Researcher: The target is an FAD-binding domain protein, an oxidoreductase from Leptospira: MTKFSKRAEIKNICKKNGSVIITFVSKNGPLNFLGGQYIILNSGLKTKDGKEIKRAYSIFSSDAQQEEFQICIQPVKGGIISNHIPNLAIGSELEFSGPWGKFFENPNWPKKGKFF

The starting design is a 75-residue minibinder: DIEEMIEELIQLQFQIRYLIRRRKEDGDENSEIDDRIFGLARRFEKLNEKLVPYFKDADDWEEIIKLFEEIMEQQ

The two are predicted to dock like this:
Amino acid sequence: MTKFSKRAEIKNICKKNGSVIITFVSKNGPLNFLGGQYIILNSGLKTKDGKEIKRAYSIFSSDAQQEEFQICIQPVKGGIISNHIPNLAIGSELEFSGPWGKFFENPNWPKKGKFF
Amino acid sequence: DIEEMIEELIQLQFQIRYLIRRRKEDGDENSEIDDRIFGLARRFEKLNEKLVPYFKDADDWEEIIKLFEEIMEQQ
Repeated sequence: MTKFSKRAEIKNICKKNGSVIITFVSKNGPLNFLGGQYIILNSGLKTKDGKEIKRAYSIFSSDAQQEEFQICIQPVKGGIISNHIPNLAIGSELEFSGPWGKFFENPNWPKKGKFF
Repeated sequence: DIEEMIEELIQLQFQIRYLIRRRKEDGDENSEIDDRIFGLARRFEKLNEKLVPYFKDADDWEEIIKLFEEIMEQQ
């Protein structure tokens, strides 16, 4: 019983402004996401106790296309996951779950953050 | 404060979606919108990393986030 039954293949890795944009091809057909939803990506790494290391990444690519999607990873000094995934080869496959994230109309944001 | 971080994470998701919709409507060649989406996605990633130690696994994460989404929707 794994909620990480979906697989994605790395199609492209592009550096931009100190971050890395990774383009994935969904191996399970169209993902059916809305832009701004997120995935939970299995890094392929484990903790010392053998627990899989997973991270949530926003999907920032256009949801007009559902066969491919893009995430952004910011490599940081000492960050194991943020330096591992961008160094994978083109064609590498990773497990993920998603899309996640619920959107609702007229959100009343308690902090009144900027939306632009 | 974990509650504030989760609320901020959900707010970032809405902000990213708004900008992605605006980008589609504006005809694609607005690099300023792309830079803004990119910055918000960086913040989402960083905030997610701060939250990871508070959850046992991804299923726990999703249950708690869904609860906060419902609370925010009801407000």

How does it sit?

Modeller: Its first helix lies across the target's Gly36, Phe103 and Trp109. The second covers the target's strands around Ala56 and Ile73, and the third reaches the target's Trp100 and Lys102. All structures and binding changes here are computed predictions, not observations.

Researcher: What do E7S and I20E do?

Modeller: This variant is predicted to bind much worse, with no reliable placement. Binder Glu7 only grazed the target, but Ile20 rested against the target's Gly35 and Phe60. A charge on that nonpolar patch is the likelier problem.

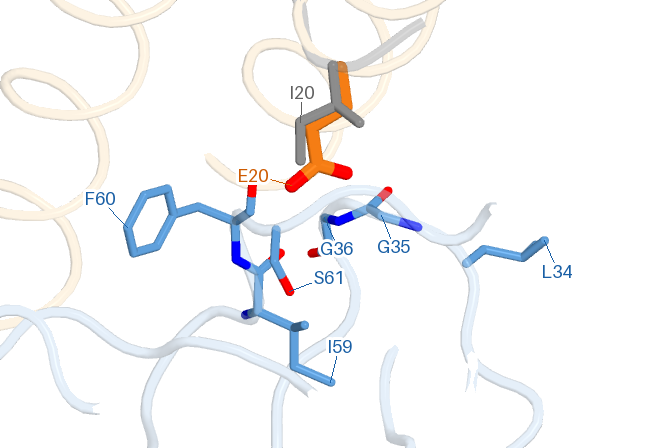
I20E overlaid on the earlier pose near target Gly35 and Phe60, with the old side chain gray, the new orange and target residues blue. These views use one predicted model apiece and draw its polar contacts as dashes; the text follows the consensus of the predictions, so the two can differ.

Researcher: And Y18K, F38Y and F44L?

Modeller: Predicted binding is far worse, and the pose is uncertain. Each replaces an interface aromatic: binder Tyr18 met target Phe115, Phe38 met target Lys16 and Ile21, and Phe44 met target Tyr38 and Ala56. Their effects cannot be separated.

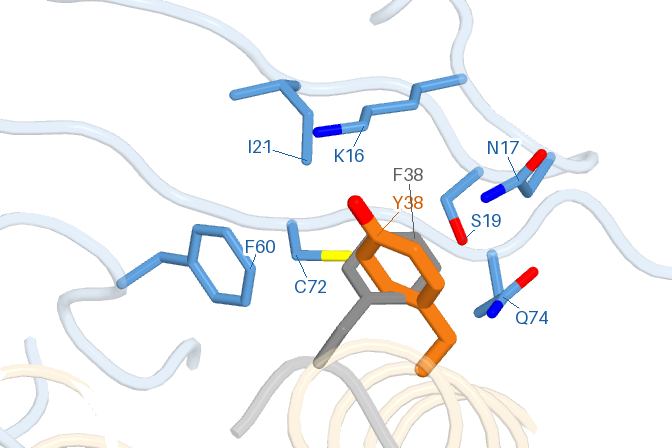
F38Y near target Lys16, Ile21 and Phe60.

Researcher: What about R42L with K56Y?

Modeller: The pair is predicted to bind worse. Binder Arg42 hydrogen-bonded to target Ser19 and the Asn17 backbone. Leucine fills nearby space but cannot make those bonds, which may explain the loss. Binder position 56 has little target contact either way.

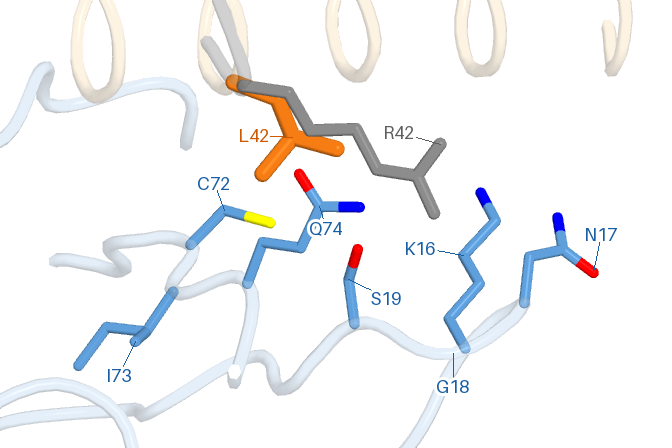
R42L near target Asn17, Ser19 and Gln74.

Researcher: Q11N and E45L?

Modeller: They are predicted to bind much worse, in a shifted pose. Binder Glu45 lay against target Tyr57, Ile73 and Gln74, bonding to the Gln74 backbone; leucine keeps only Tyr57, suggesting that a polar tip matters. Binder position 11 also trades target Trp109 for a bond to the Lys111 backbone.

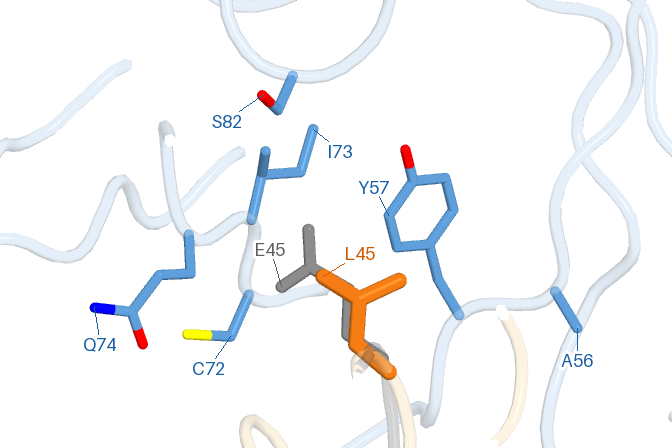
E45L near target Tyr57, Ile73 and Gln74.

Researcher: How do I64F, K66R and M72E fare?

Modeller: This variant is predicted to bind better and becomes the best design so far. The pose shifts, and binder Phe64 reaches target Tyr38, which isoleucine did not. Binder Glu72 gives up methionine's contact with target Trp109 but hydrogen-bonds to the Lys102 backbone, while Arg66 loses lysine's contact with target Trp100. The new ring contact and bond may both help, and all three substitutions carry forward.

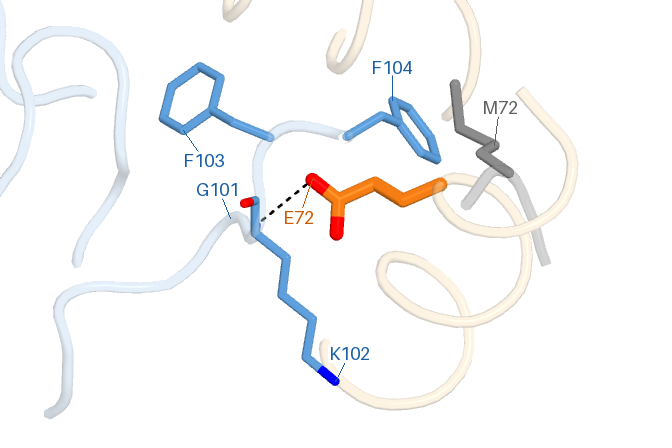
M72E near target Gly101, Lys102 and Phe104, with the old binder overlaid on the new pose.

Researcher: From there, R21K, I65V and E72F?

Modeller: Compared with the best design so far, it is predicted to bind worse. Binder Phe72 reaches target Phe103 and Trp109 but cannot bond to the Lys102 backbone, a plausible cost. Binder Val65 keeps target Trp100 while exchanging Ile40 for Tyr38, and binder position 21 stays out of contact.

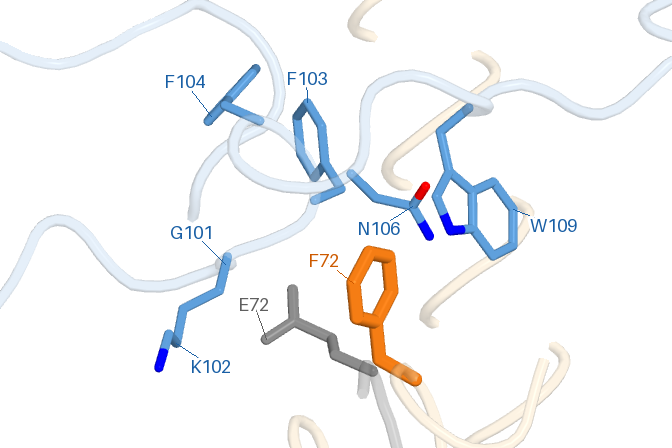
E72F near target Lys102, Phe103 and Trp109.

Researcher: Q11M with I16V?

Modeller: Binding is predicted to be worse. Binder Met11 only brushes target Lys114, where glutamine sat against it. Binder Val16 still meets target Gly36 and Phe60, perhaps less snugly than isoleucine. The contacts offer no clear explanation.

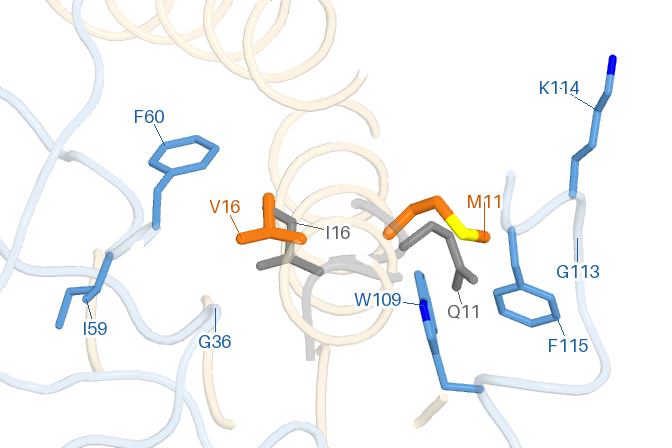
I16V and Q11M near target Gly36, Phe60 and Lys114.

Researcher: What happens with E49Q, A58V and F64H?

Modeller: The variant is predicted to bind far worse. Neutralizing binder Glu49 removes its salt bridge to target Arg55, and the more polar His64 loses phenylalanine's contact with target Tyr38. Binder Val58's closer contact with target Lys54 apparently cannot compensate.

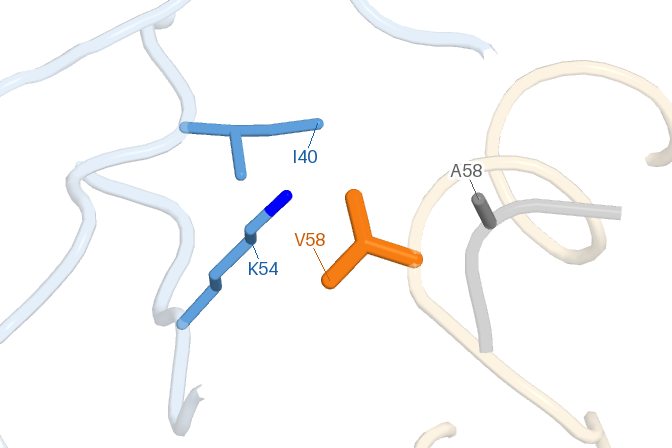
A58V near target Ile40 and Lys54, with the old binder overlaid on the new pose.

Researcher: I16K, E45K and N48A?

Modeller: These are predicted to bind much worse, in a different pose. Binder position 16 leaves target Gly36 and Phe60, position 45 leaves target Tyr57, Ile73 and Gln74, and position 48 leaves target Ala56. Long, charged lysines probably fit these close-set sites poorly.

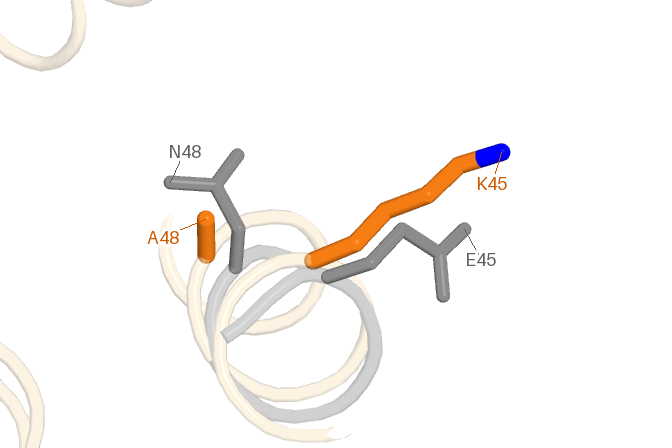
E45K and N48A, with the old binder overlaid on the new pose and no target residue near enough to draw.

Researcher: And Q11K with E72N?

Modeller: Predicted binding is about the same, so neither is kept. Binder position 11 loses contact with target Lys114. Binder Asn72 retains glutamate's bond to the target's Lys102 backbone, suggesting that hydrogen bonding matters more than charge there.

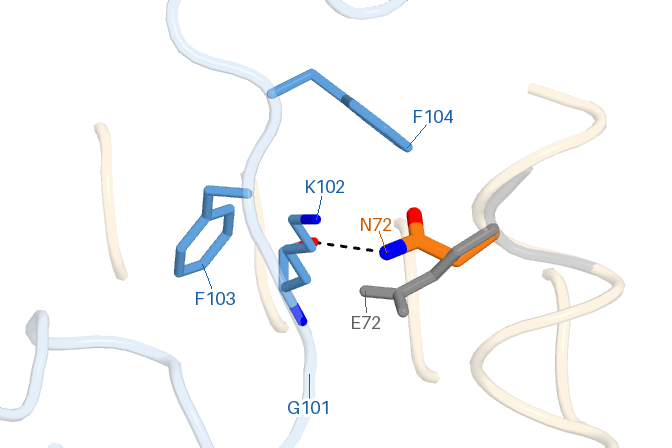
E72N near target Lys102 and Phe104.

Researcher: What about Q13Y and I16S?

Modeller: This pair is predicted to bind far worse. The pose shifts, and binder Tyr13 bonds to target Glu105, losing glutamine's bond to the Gly36 backbone. Binder Ser16 only skims target Gly36 and loses Phe60. One side chain may be too bulky, the other too small and polar.

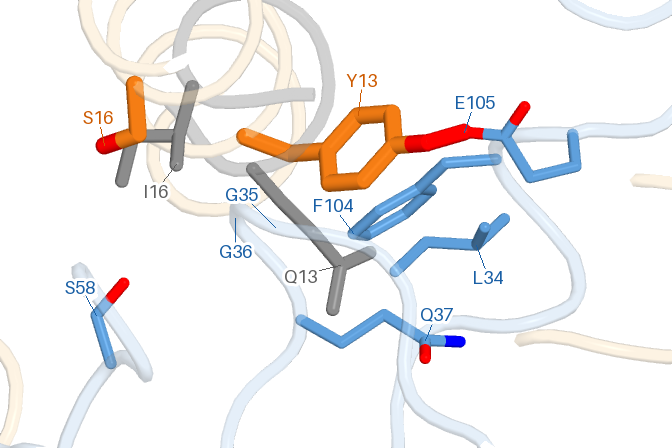
Q13Y and I16S near target Gly36, Gln37 and Glu105.

Researcher: Q13W and R21F?

Modeller: The variant is predicted to bind much worse, with no dependable pose. Binder Arg21 had no lasting target contact, whereas Gln13 nestled against target Gly36, Gln37 and Phe103. Tryptophan probably crowds that site.

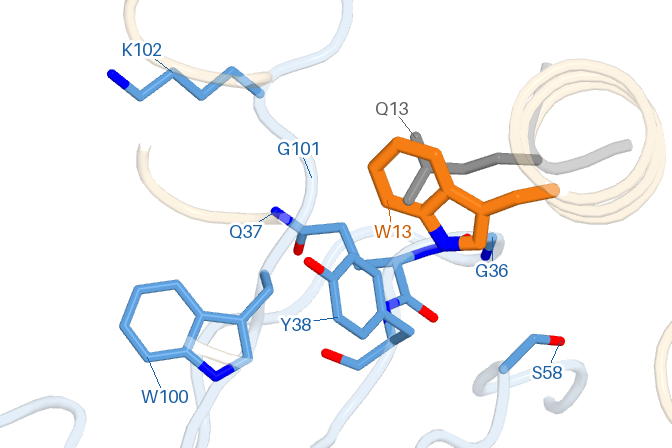
Q13W overlaid on the earlier pose near target Gly36, Gln37 and Tyr38.

Researcher: I71L with Q75E?

Modeller: Predicted binding is essentially unchanged, and neither carries forward. Binder position 71 stays off the target. The binder's terminal residue loses its bonds to target Lys111 and Lys114, so those look dispensable.

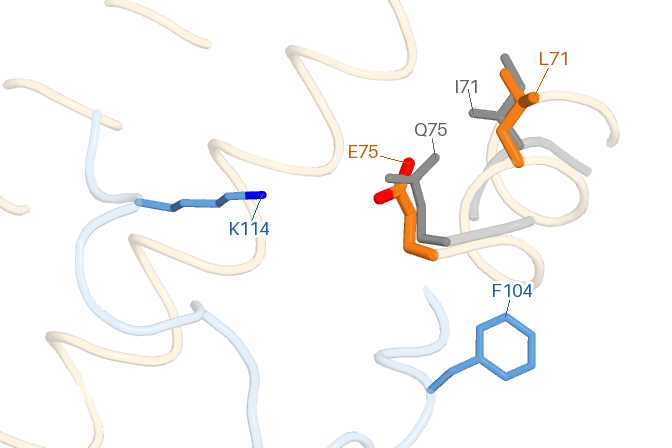
Q75E and I71L, with target Phe104 and Lys114.

Researcher: How about R17K and E69D?

Modeller: It is predicted to bind about as well, and the best design so far stands. Binder Lys17 keeps target Phe103 but loses Leu34 and the salt bridge to Asp63. The shorter binder Asp69 still touches target Lys102, without a salt bridge. Neither bridge seems essential.

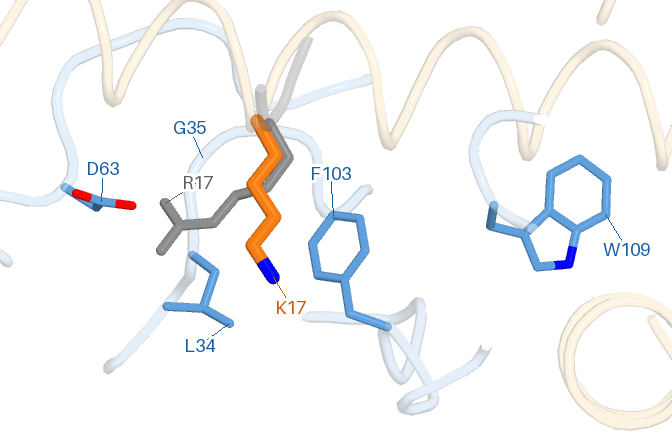
R17K near target Leu34, Asp63 and Phe103.

Researcher: Q13N with E45N?

Modeller: This variant is predicted to bind better and becomes the best design so far. Binder Asn13 keeps the bond to the target's Gly36 backbone and adds one to Ser58. Binder Asn45 preserves the bond to the target's Gln74 backbone, still beside Tyr57 and Ile73. Short, neutral amides may fit these sites more neatly, though neither substitution appears alone.

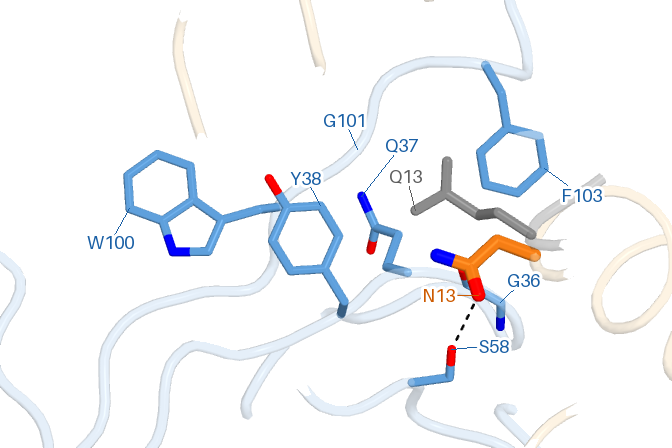
Q13N near target Gly36, Ser58 and Phe103.

Researcher: And F14K with I37L?

Modeller: They are predicted to bind worse. Binder Lys14 still meets target Phe103 and Trp109 and exchanges Pro110 for Phe115, but a charged chain probably suits that nonpolar cluster less than a ring. Binder Leu37 keeps isoleucine's contact with target Phe60.

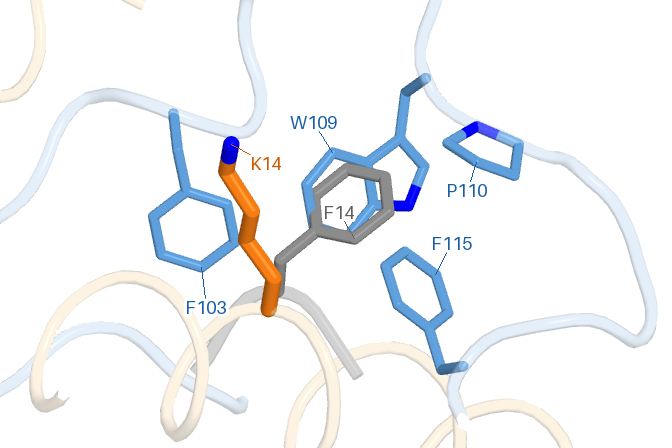
F14K near target Phe103, Trp109, Pro110 and Phe115.

Researcher: Which design is best overall?

Modeller: The one carrying Q13N, E45N, I64F, K66R and M72E. It is predicted to bind far better than the start, with a confidently modelled interface.

Its sequence is: DIEEMIEELIQLNFQIRYLIRRRKEDGDENSEIDDRIFGLARRFNKLNEKLVPYFKDADDWEEFIRLFEEIEEQQ

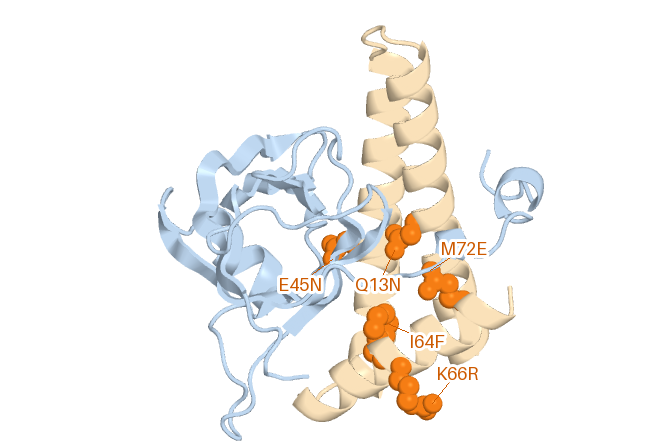
The final complex, with the target pale blue, the binder pale orange and side chains changed from the start as orange spheres.

Researcher: What does this target want from a binder?

Modeller: The predictions favor nonpolar contacts interspersed with hydrogen bonds to the target's backbone, though grouped substitutions leave individual roles inferred. Binder Ile16, Ile20 and Phe38 gather around target Phe60, binder Phe44 and Phe64 cover target Tyr38, and binder Phe14 meets target Phe103 and Trp109.

Asparagines at binder positions 13 and 45 suit the target's Gly36 and Gln74 backbones, and glutamate or asparagine at 72 suits its Lys102 backbone. Binder Arg42 and Glu49 look worth keeping for target Ser19 and Arg55. The predictions disfavor bulky rings at binder positions 13 and 72, leucine or lysine at 45, smaller side chains at 16, and charges at 14, 16 or 20.